A minibinder against a Porphyromonas thioesterase

The target is a thioesterase from Porphyromonas, with this sequence: MAPKSYLYISPTLIVRDYECDIQGVVNHANYLHYMEHARHQFLRIIGDSFSSKHGEGFDMFVTHAELDYHRSLRSDDTFVIGVTIDRKGPLLVVDEDVIRESDGVVVCSGRVHVAGVQDGRLTRGEYFDILMDYCDKHLKPLPFPCPSH

Its site combines strand residues F61, T63, H64, K88, L91, H113, A115 and V117 with loop residues G89, P90 and G120 through R124, a mix of nonpolar surface, polar groups and positive charge.

The starting binder has 93 residues and meets the site with its beta strands: SSEYEEIDLPGAQALLYIEREEEDGEVYEIIIELIVLLESGEVIEVSREFPEEEVGGVADMNMEEAAEILLEQFGEDPEIAALLEQVLAALRQ

A model of the two together, with the target as the first chain:
């Protein structure tokens, strides 16, 4: 497969033993935890956080999640998470690829939809527009970081 | 392009969207979305996507028709059906 370009790539993560099931592979539910971690880190690199936005009366809710499991991760595997974002009506769409570092293979592809609520009212995604504009001005999409040679 | 309607319902608020995705001036996908915030704090999303081969049949869809399509697809869930019936009632006024 050709490498993808990502708006953000997480720091390296290592599979923990307790994340694995009896068959020795990461339990499918933990991929959602990895993806959430990446979203939190992504927001922090632009100067925001979920907790700071909550303190401003703005809450974000995942309304939909899709995952495709292509390969397994095992204890001691290292991985990163590549993030891209887009809009869908009032929502933010976040694509999150879990990428095994040893071979660059996308082991799990995820997509979530995020709704915004400001002071108890649904927003039309005004914060997400600000977020996307900031990213367009200050971030450049990067290929997955390891060229073949 | 997007069209939307903001709808206040008893015990909820909703946004209904029709999105037309274009490439080179040609619509290749239409998406309808209902987002509902309940008094409980729950947020619900229901949506339907029309890929390029289906776009011609819904190109001129309005908000009432969008809500009817969502009701047909998701109406087996009684809570979703009730919300969509309220949305339709509001749109028909």
């Amino acid at each position: 497969m050709a490498p993808k370009s990502y708006l953000y790539i997480s720091p390296t993560l290592i599979v923990r033993d307790y994340e694995c099931d009896i068959q020795g592979v990461v339990n499918h539910a933990n991929y959602l935890h990895y993806m959430e971690h990446a979203r939190h880190q992504f927001l922090r690199i632009i100067g925001d956080s979920f907790s700071s936005k909550h303190g401003e009366g703005f809450d974000m809710f995942v309304t939909h999640a899709e995952l495709d499991y292509h390969r397994s991760l095992r204890s001691d595997d290292t991985f990163v998470i590549g993030v891209t974002i887009d809009r869908k009506g009032p929502l933010l769409v976040v694509d999150e690829d879990v990428i095994r570092e040893s071979d660059g293979v996308v082991v799990c592809s995820g997509r979530v939809h995020v709704a915004g609520v400001q002071d108890g009212r649904l927003t039309r995604g005004e914060y997400f527009d600000i977020l996307m504009d900031y990213c367009d001005k200050h971030l450049k999409p990067l290929p997955f970081p390891c060229p073949s040679h | 392009s997007s069209e939307y309607e903001e709808i206040d319902l008893p015990g909820a608020q909703a946004l209904l969207y029709i999105e037309r995705e274009e490439e080179d001036g040609e619509v290749y996908e239409i998406i309808i979305e209902l987002i509902v915030l309940l008094e409980s704090g729950e947020v619900i999303e229901v949506s339907r996507e029309f890929p390029e081969e289906e776009v011609g049949g819904v190109a001129d869809m309005n908000m009432e028709e969008a809500a009817e399509i969502l009701l047909e697809q998701f109406g087996e869930d009684p809570e979703i059906a009730a919300l969509l019936e309220q949305v339709l009632a509001a749109l028909r006024q």

Each mutant is built on the best design so far, the baseline, and compared with it. All structures and binding outcomes here are computer predictions, not measurements.

1. The first mutant has E to A at position 29, V to L at 36, and E to D at both 49 and 76. Predicted affinity increases. On the binder's fourth strand, D49 now grazes target K88, where E49 had no stable contact. Binder residue 36 still only brushes target L122, and 29 and 76 stay out of the interface. Some contacts with target L122 and K88 are lost elsewhere, so the structure offers no clear reason for the gain. All four edits enter the baseline.

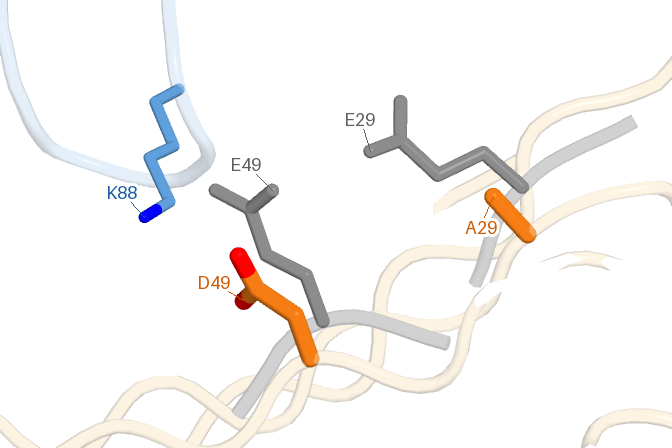
E to D at position 49 and E to A at 29, with old side chains in gray, new ones in orange and target K88 in blue. Only one of the repeated predictions is pictured each time, with dashes for its possible hydrogen bonds; the discussion ignores those that don't recur across predictions.

2. With E to D at position 6, L to R at 15, E to K at 19 and E to D at 45, predicted binding is much weaker. No reliable pose emerges. In the baseline, binder E6 pairs with target R124, L15 rests against target P90 and R124, E19 hydrogen-bonds to the target's G89 backbone, and E45 to target T63 and H113. Shorter acids may fall short of their partners, and the new positive charges may be repelled, but these effects cannot be separated.

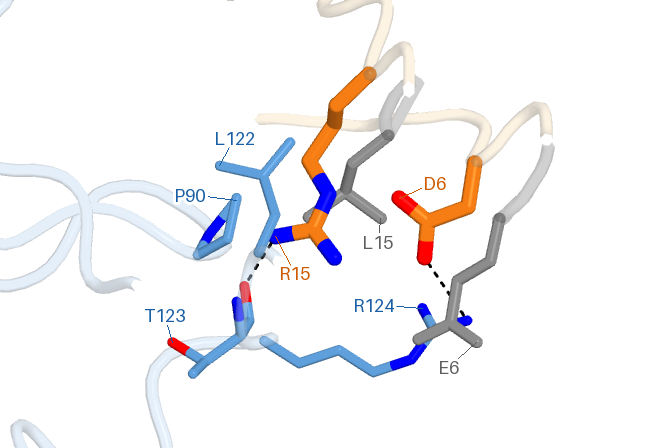
L to R at position 15 and E to D at 6, with target P90, L122, T123 and R124.

3. A single edit, V to W at position 43, is predicted to weaken binding greatly. The valine, on the fourth strand, sits against target F61 and T63. With tryptophan the binder cannot be placed with confidence, probably because the indole is too bulky to fit against the target's strand.

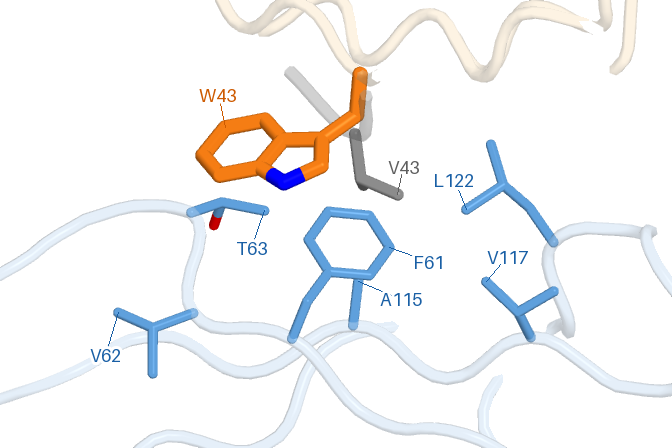
V to W at position 43, with target F61, T63, A115, V117 and L122.

4. This mutant combines Y to H at position 4, D to L at 8, Y to K at 17 and D to N at 49. Predicted affinity decreases sharply, and the binding mode is uncertain. Baseline D8 forms a salt bridge with target R121, while the binder's Y4 and Y17 both lie against target R124, with Y17 also covering G89 and P90. Removing an acid and putting lysine beside an arginine plausibly both hurt.

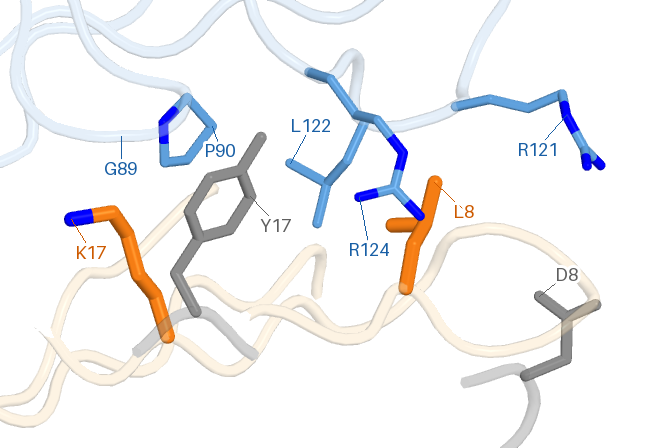
Y to K at position 17 and D to L at 8, with target G89, P90, R121 and R124.

5. For E to N at position 6, Q to A at 13, L to M at 37 and D to K at 49, the predicted effect is strongly negative. There is no dependable complex to inspect. Asparagine cannot keep the binder's E6 salt bridge to target R124, and alanine lacks the amide of Q13, which hydrogen-bonds to the target backbone at G120 and L122. Methionine may also fit target V117 and L122 less well than leucine. No single edit can be blamed.

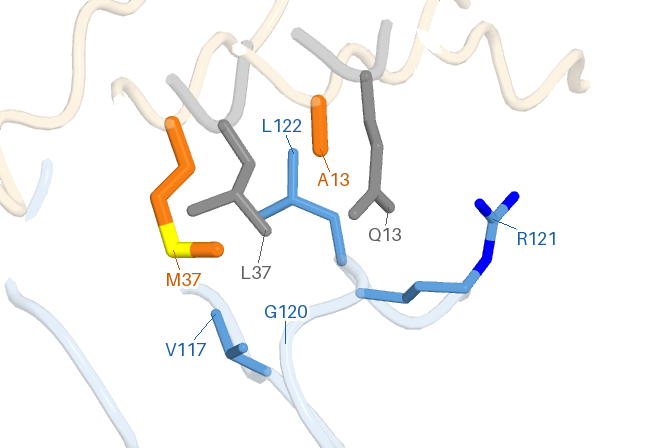
L to M at position 37 and Q to A at 13, with target V117, G120, R121 and L122.

6. The edits are Y to L at position 4, A to L at 14, E to F at 19 and D to E at 49, and predicted binding is weaker. Binder L4 keeps target R124 and adds P90, while residue 14 still only skims target L122. The binder's F19 loses the hydrogen bond to the target's G89 backbone, and E49 makes no lasting contact. Elsewhere, binder E6 gains a salt bridge to target R121, but Q13 loses its bond to target G120. The lost backbone bonds may outweigh the gains.

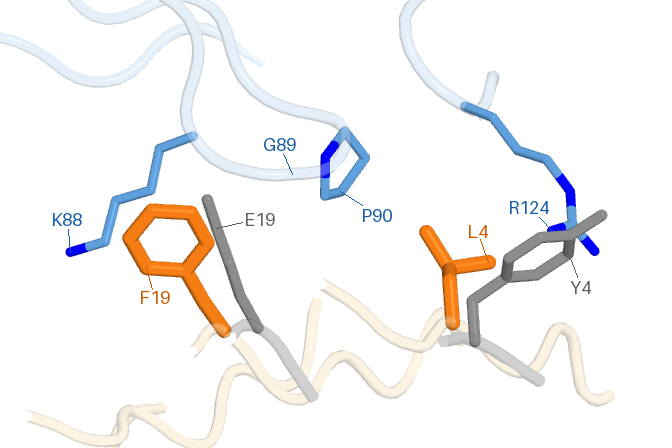
Y to L at position 4 and E to F at 19, with target K88, G89, P90 and R124.

7. D to R at position 49 leaves predicted affinity about the same. The aspartate's faint contact with target K88 disappears, and binder S47 hydrogen-bonds to that lysine instead. Tolerance of a charge reversal suggests that position 49 contributes little here, and that the earlier outcomes owe more to the accompanying edits. The baseline keeps D49.

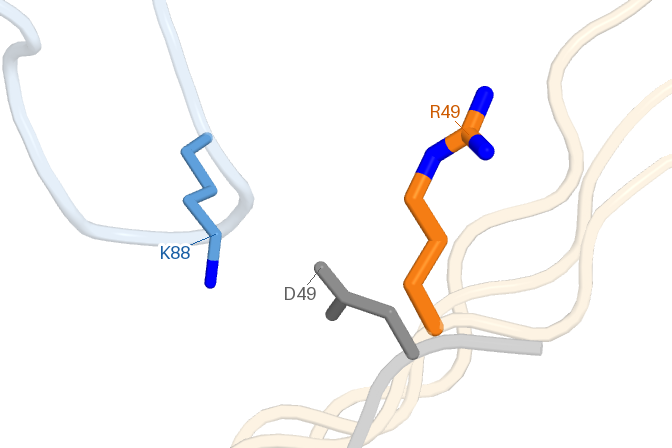
D to R at position 49, with target K88.

8. R to K at position 20 is predicted to strengthen binding. Neither side chain at this second-strand position has a stable contact with the target. Binder Y4 gains packing against target P90 and a hydrogen bond to the R124 backbone, while binder E19 loses its bond to target G89. Any benefit seems indirect, and the contacts do not settle its cause. K20 is carried forward.

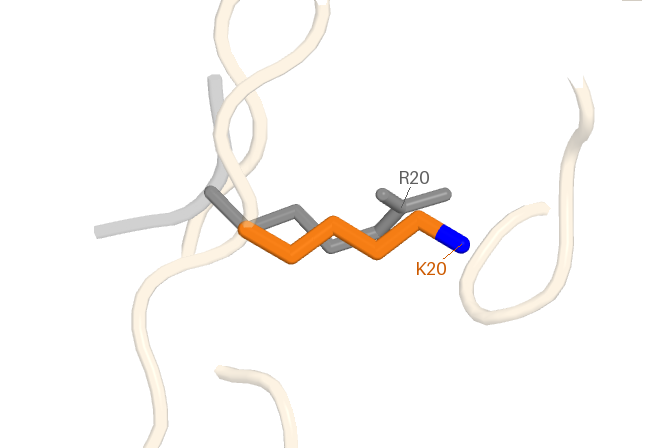
R to K at position 20, with no target residue near enough to draw.

9. With E to A at position 45, predicted affinity decreases steeply. The fourth-strand glutamate hydrogen-bonds to target T63 and H113 and lies against L91, whereas alanine only touches T63. The binder shifts, gaining some contacts but losing bonds to the target backbone at G120 and R124. Since the edit stands alone, it suggests that this carboxylate helps hold the whole sheet in position.

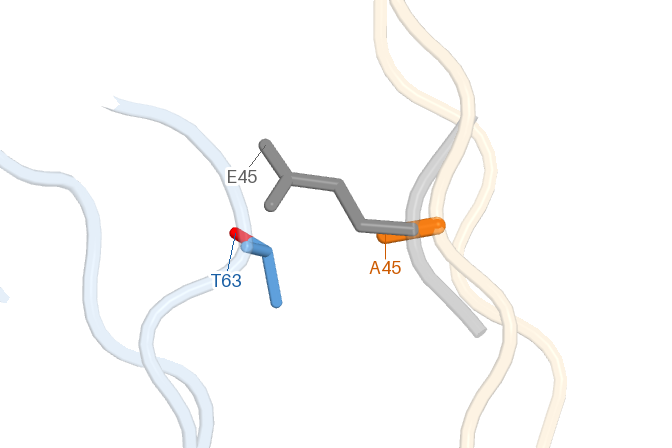
E to A at position 45, with target T63 and the old binder laid onto the new pose.

10. A to F at position 29 and I to V at 35 together make no appreciable difference to predicted binding. Residue 29 remains out of contact. On the third strand, valine keeps the isoleucine's contacts with target L91 and L122, so a slightly smaller branched side chain appears sufficient for this nonpolar patch. Neither edit is kept.

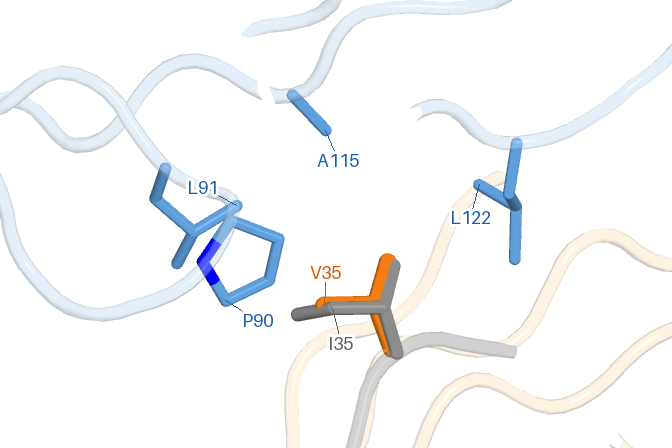
I to V at position 35, with target P90, L91, A115 and L122.

11. The next mutant pairs Q to D at position 13 with V to M at 43. Predicted binding is far weaker, which the contacts do not explain. Binder D13 loses the backbone bond to target G120, but keeps that to L122 and gains a salt bridge with R121. Binder M43 retains target F61 and T63 and also reaches L122. Crowding at 43 would agree with the tryptophan result, though the lost hydrogen bond could matter too.

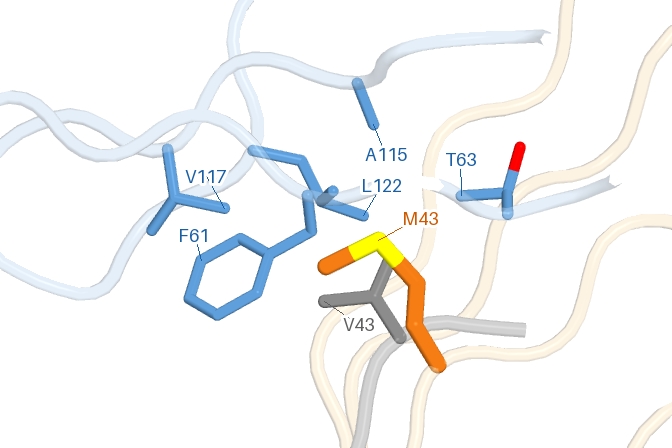
V to M at position 43, with target F61, T63, A115, V117 and L122.

12. For Y to F at position 4 with I to L at 18, the predicted effect is positive. On the first strand, phenylalanine lies against target P90 and R124 as tyrosine did, without the hydrogen bond to the R124 backbone, so that bond appears dispensable. Binder residue 18 has no persistent target contact in either form and might act through the binder's own packing. Either edit could be responsible, and both join the baseline.

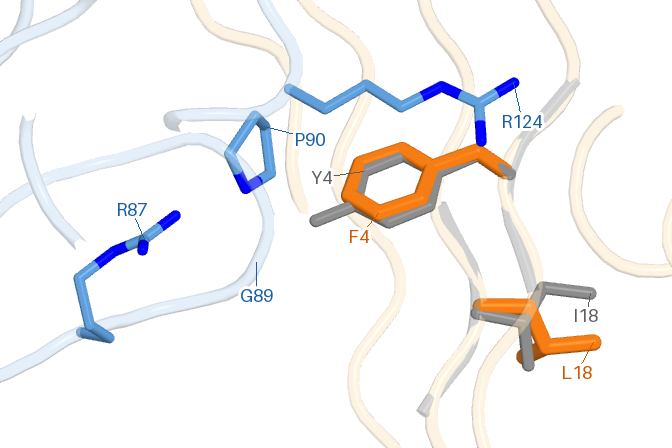
Y to F at position 4 and I to L at 18, with target R87, G89, P90 and R124.

13. This mutant carries A to K at position 29, E to L at 33, D to E at 49 and A to E at 59. Predicted affinity is essentially unchanged. Binder L33 gives up a salt bridge to target K88 but still lies along that lysine and adds L91, perhaps an even trade. Binder residue 49, by now salt-bridged to target K88, keeps that pairing as glutamate, while 29 and 59 remain off the interface. The baseline stands.

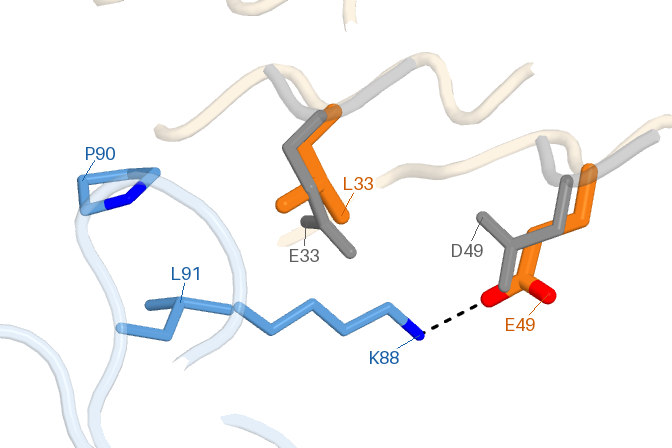
E to L at position 33 and D to E at 49, with target K88, P90 and L91.

14. I to M at position 35 and E to L at 45 are together predicted to weaken binding severely. Binder M35 keeps target P90 and L122 but loses L91. Binder L45 still touches target T63 and L91, yet cannot hydrogen-bond to T63 or H113. Taken with the alanine mutant, this suggests that nonpolar bulk cannot replace the glutamate, although methionine may share the blame.

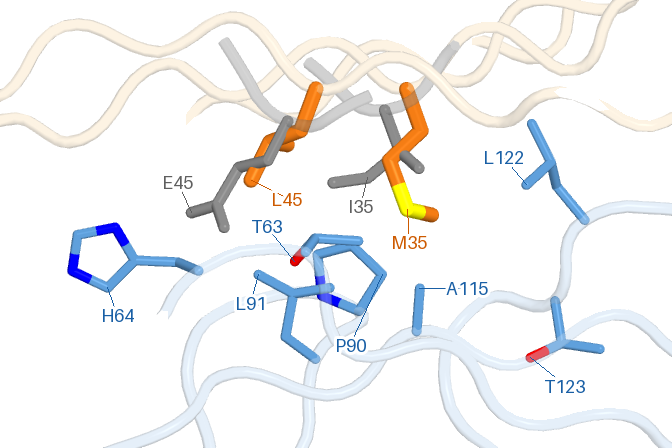
I to M at position 35 and E to L at 45, with target T63, H64, P90, L91 and L122.

15. E to R at position 85 has a roughly neutral predicted effect. The residue is on the binder's second helix and engages the target in neither form, which probably explains why its charge matters so little. The edit is not retained.

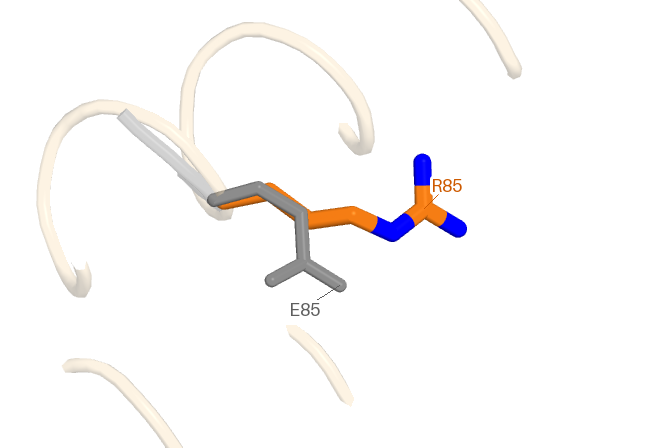
E to R at position 85, with no target residue close enough to show.

16. With F to Q at position 4, D to W at 8, L to P at 15 and G to W at 41, predicted affinity decreases greatly. The mutant has no trustworthy pose. In the baseline, F4 and L15 cover target P90 and R124, D8 pairs with target R121, and G41 just reaches target F61. Proline probably disrupts the second strand's backbone hydrogen bonding, while the other edits remove a ring and a charge and add bulk where there may be little room.

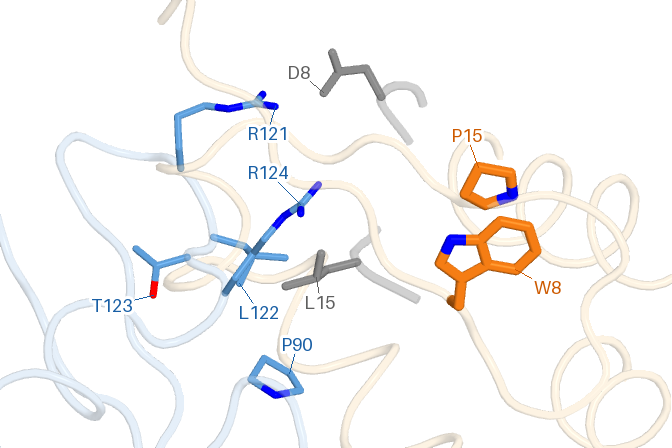
L to P at position 15 and D to W at 8, with the mutant laid onto the earlier design's pose beside target P90, R121, L122 and R124.

The best design is mutant 12, which carries F4, L18, K20, A29, L36, D49 and D76. Its predicted binding is much stronger than that of the start, and its interface is modelled with confidence.

Its sequence is: SSEFEEIDLPGAQALLYLEKEEEDGEVYAIIIELILLLESGEVIEVSRDFPEEEVGGVADMNMEEAAEILLEQFGDDPEIAALLEQVLAALRQ

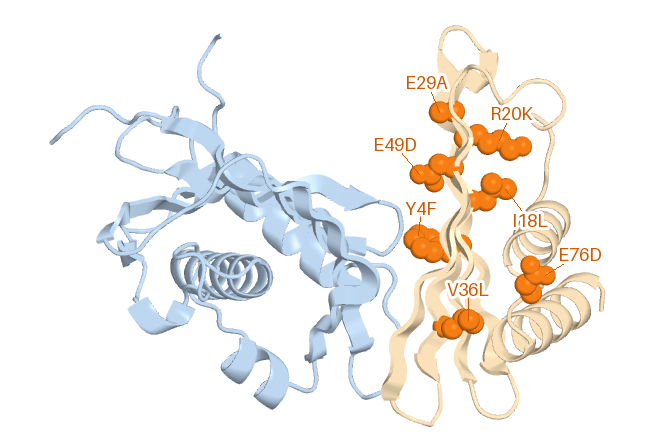
The whole final complex, with the target in pale blue, the binder in pale orange and side chains that differ from the start as orange spheres.

The predictions favor a sheet that meets this target with compact nonpolar side chains and well-placed polar ones. The clearest evidence, from single edits, supports binder E45 for hydrogen bonding to target T63 and H113, and a small side chain such as valine at 43 against target F61 and T63. The binder's L15, I35 and L37 cover the patch formed by target P90, L91 and L122, with valine tolerated at 35, and its aromatic F4 and Y17 lie over target P90.

With less certainty, since they change only alongside other residues, the predictions favor acids at binder positions 6 and 8 for target R124 and R121, and glutamine at 13 for that loop's backbone. Binder positions 33 and 49, near target K88, are more forgiving, and conservative edits outside the interface can help, as at 20. What the predictions disfavor is bulk at 43, a nonpolar residue at 45 and, more tentatively, proline in the second strand or positive charge facing target R124.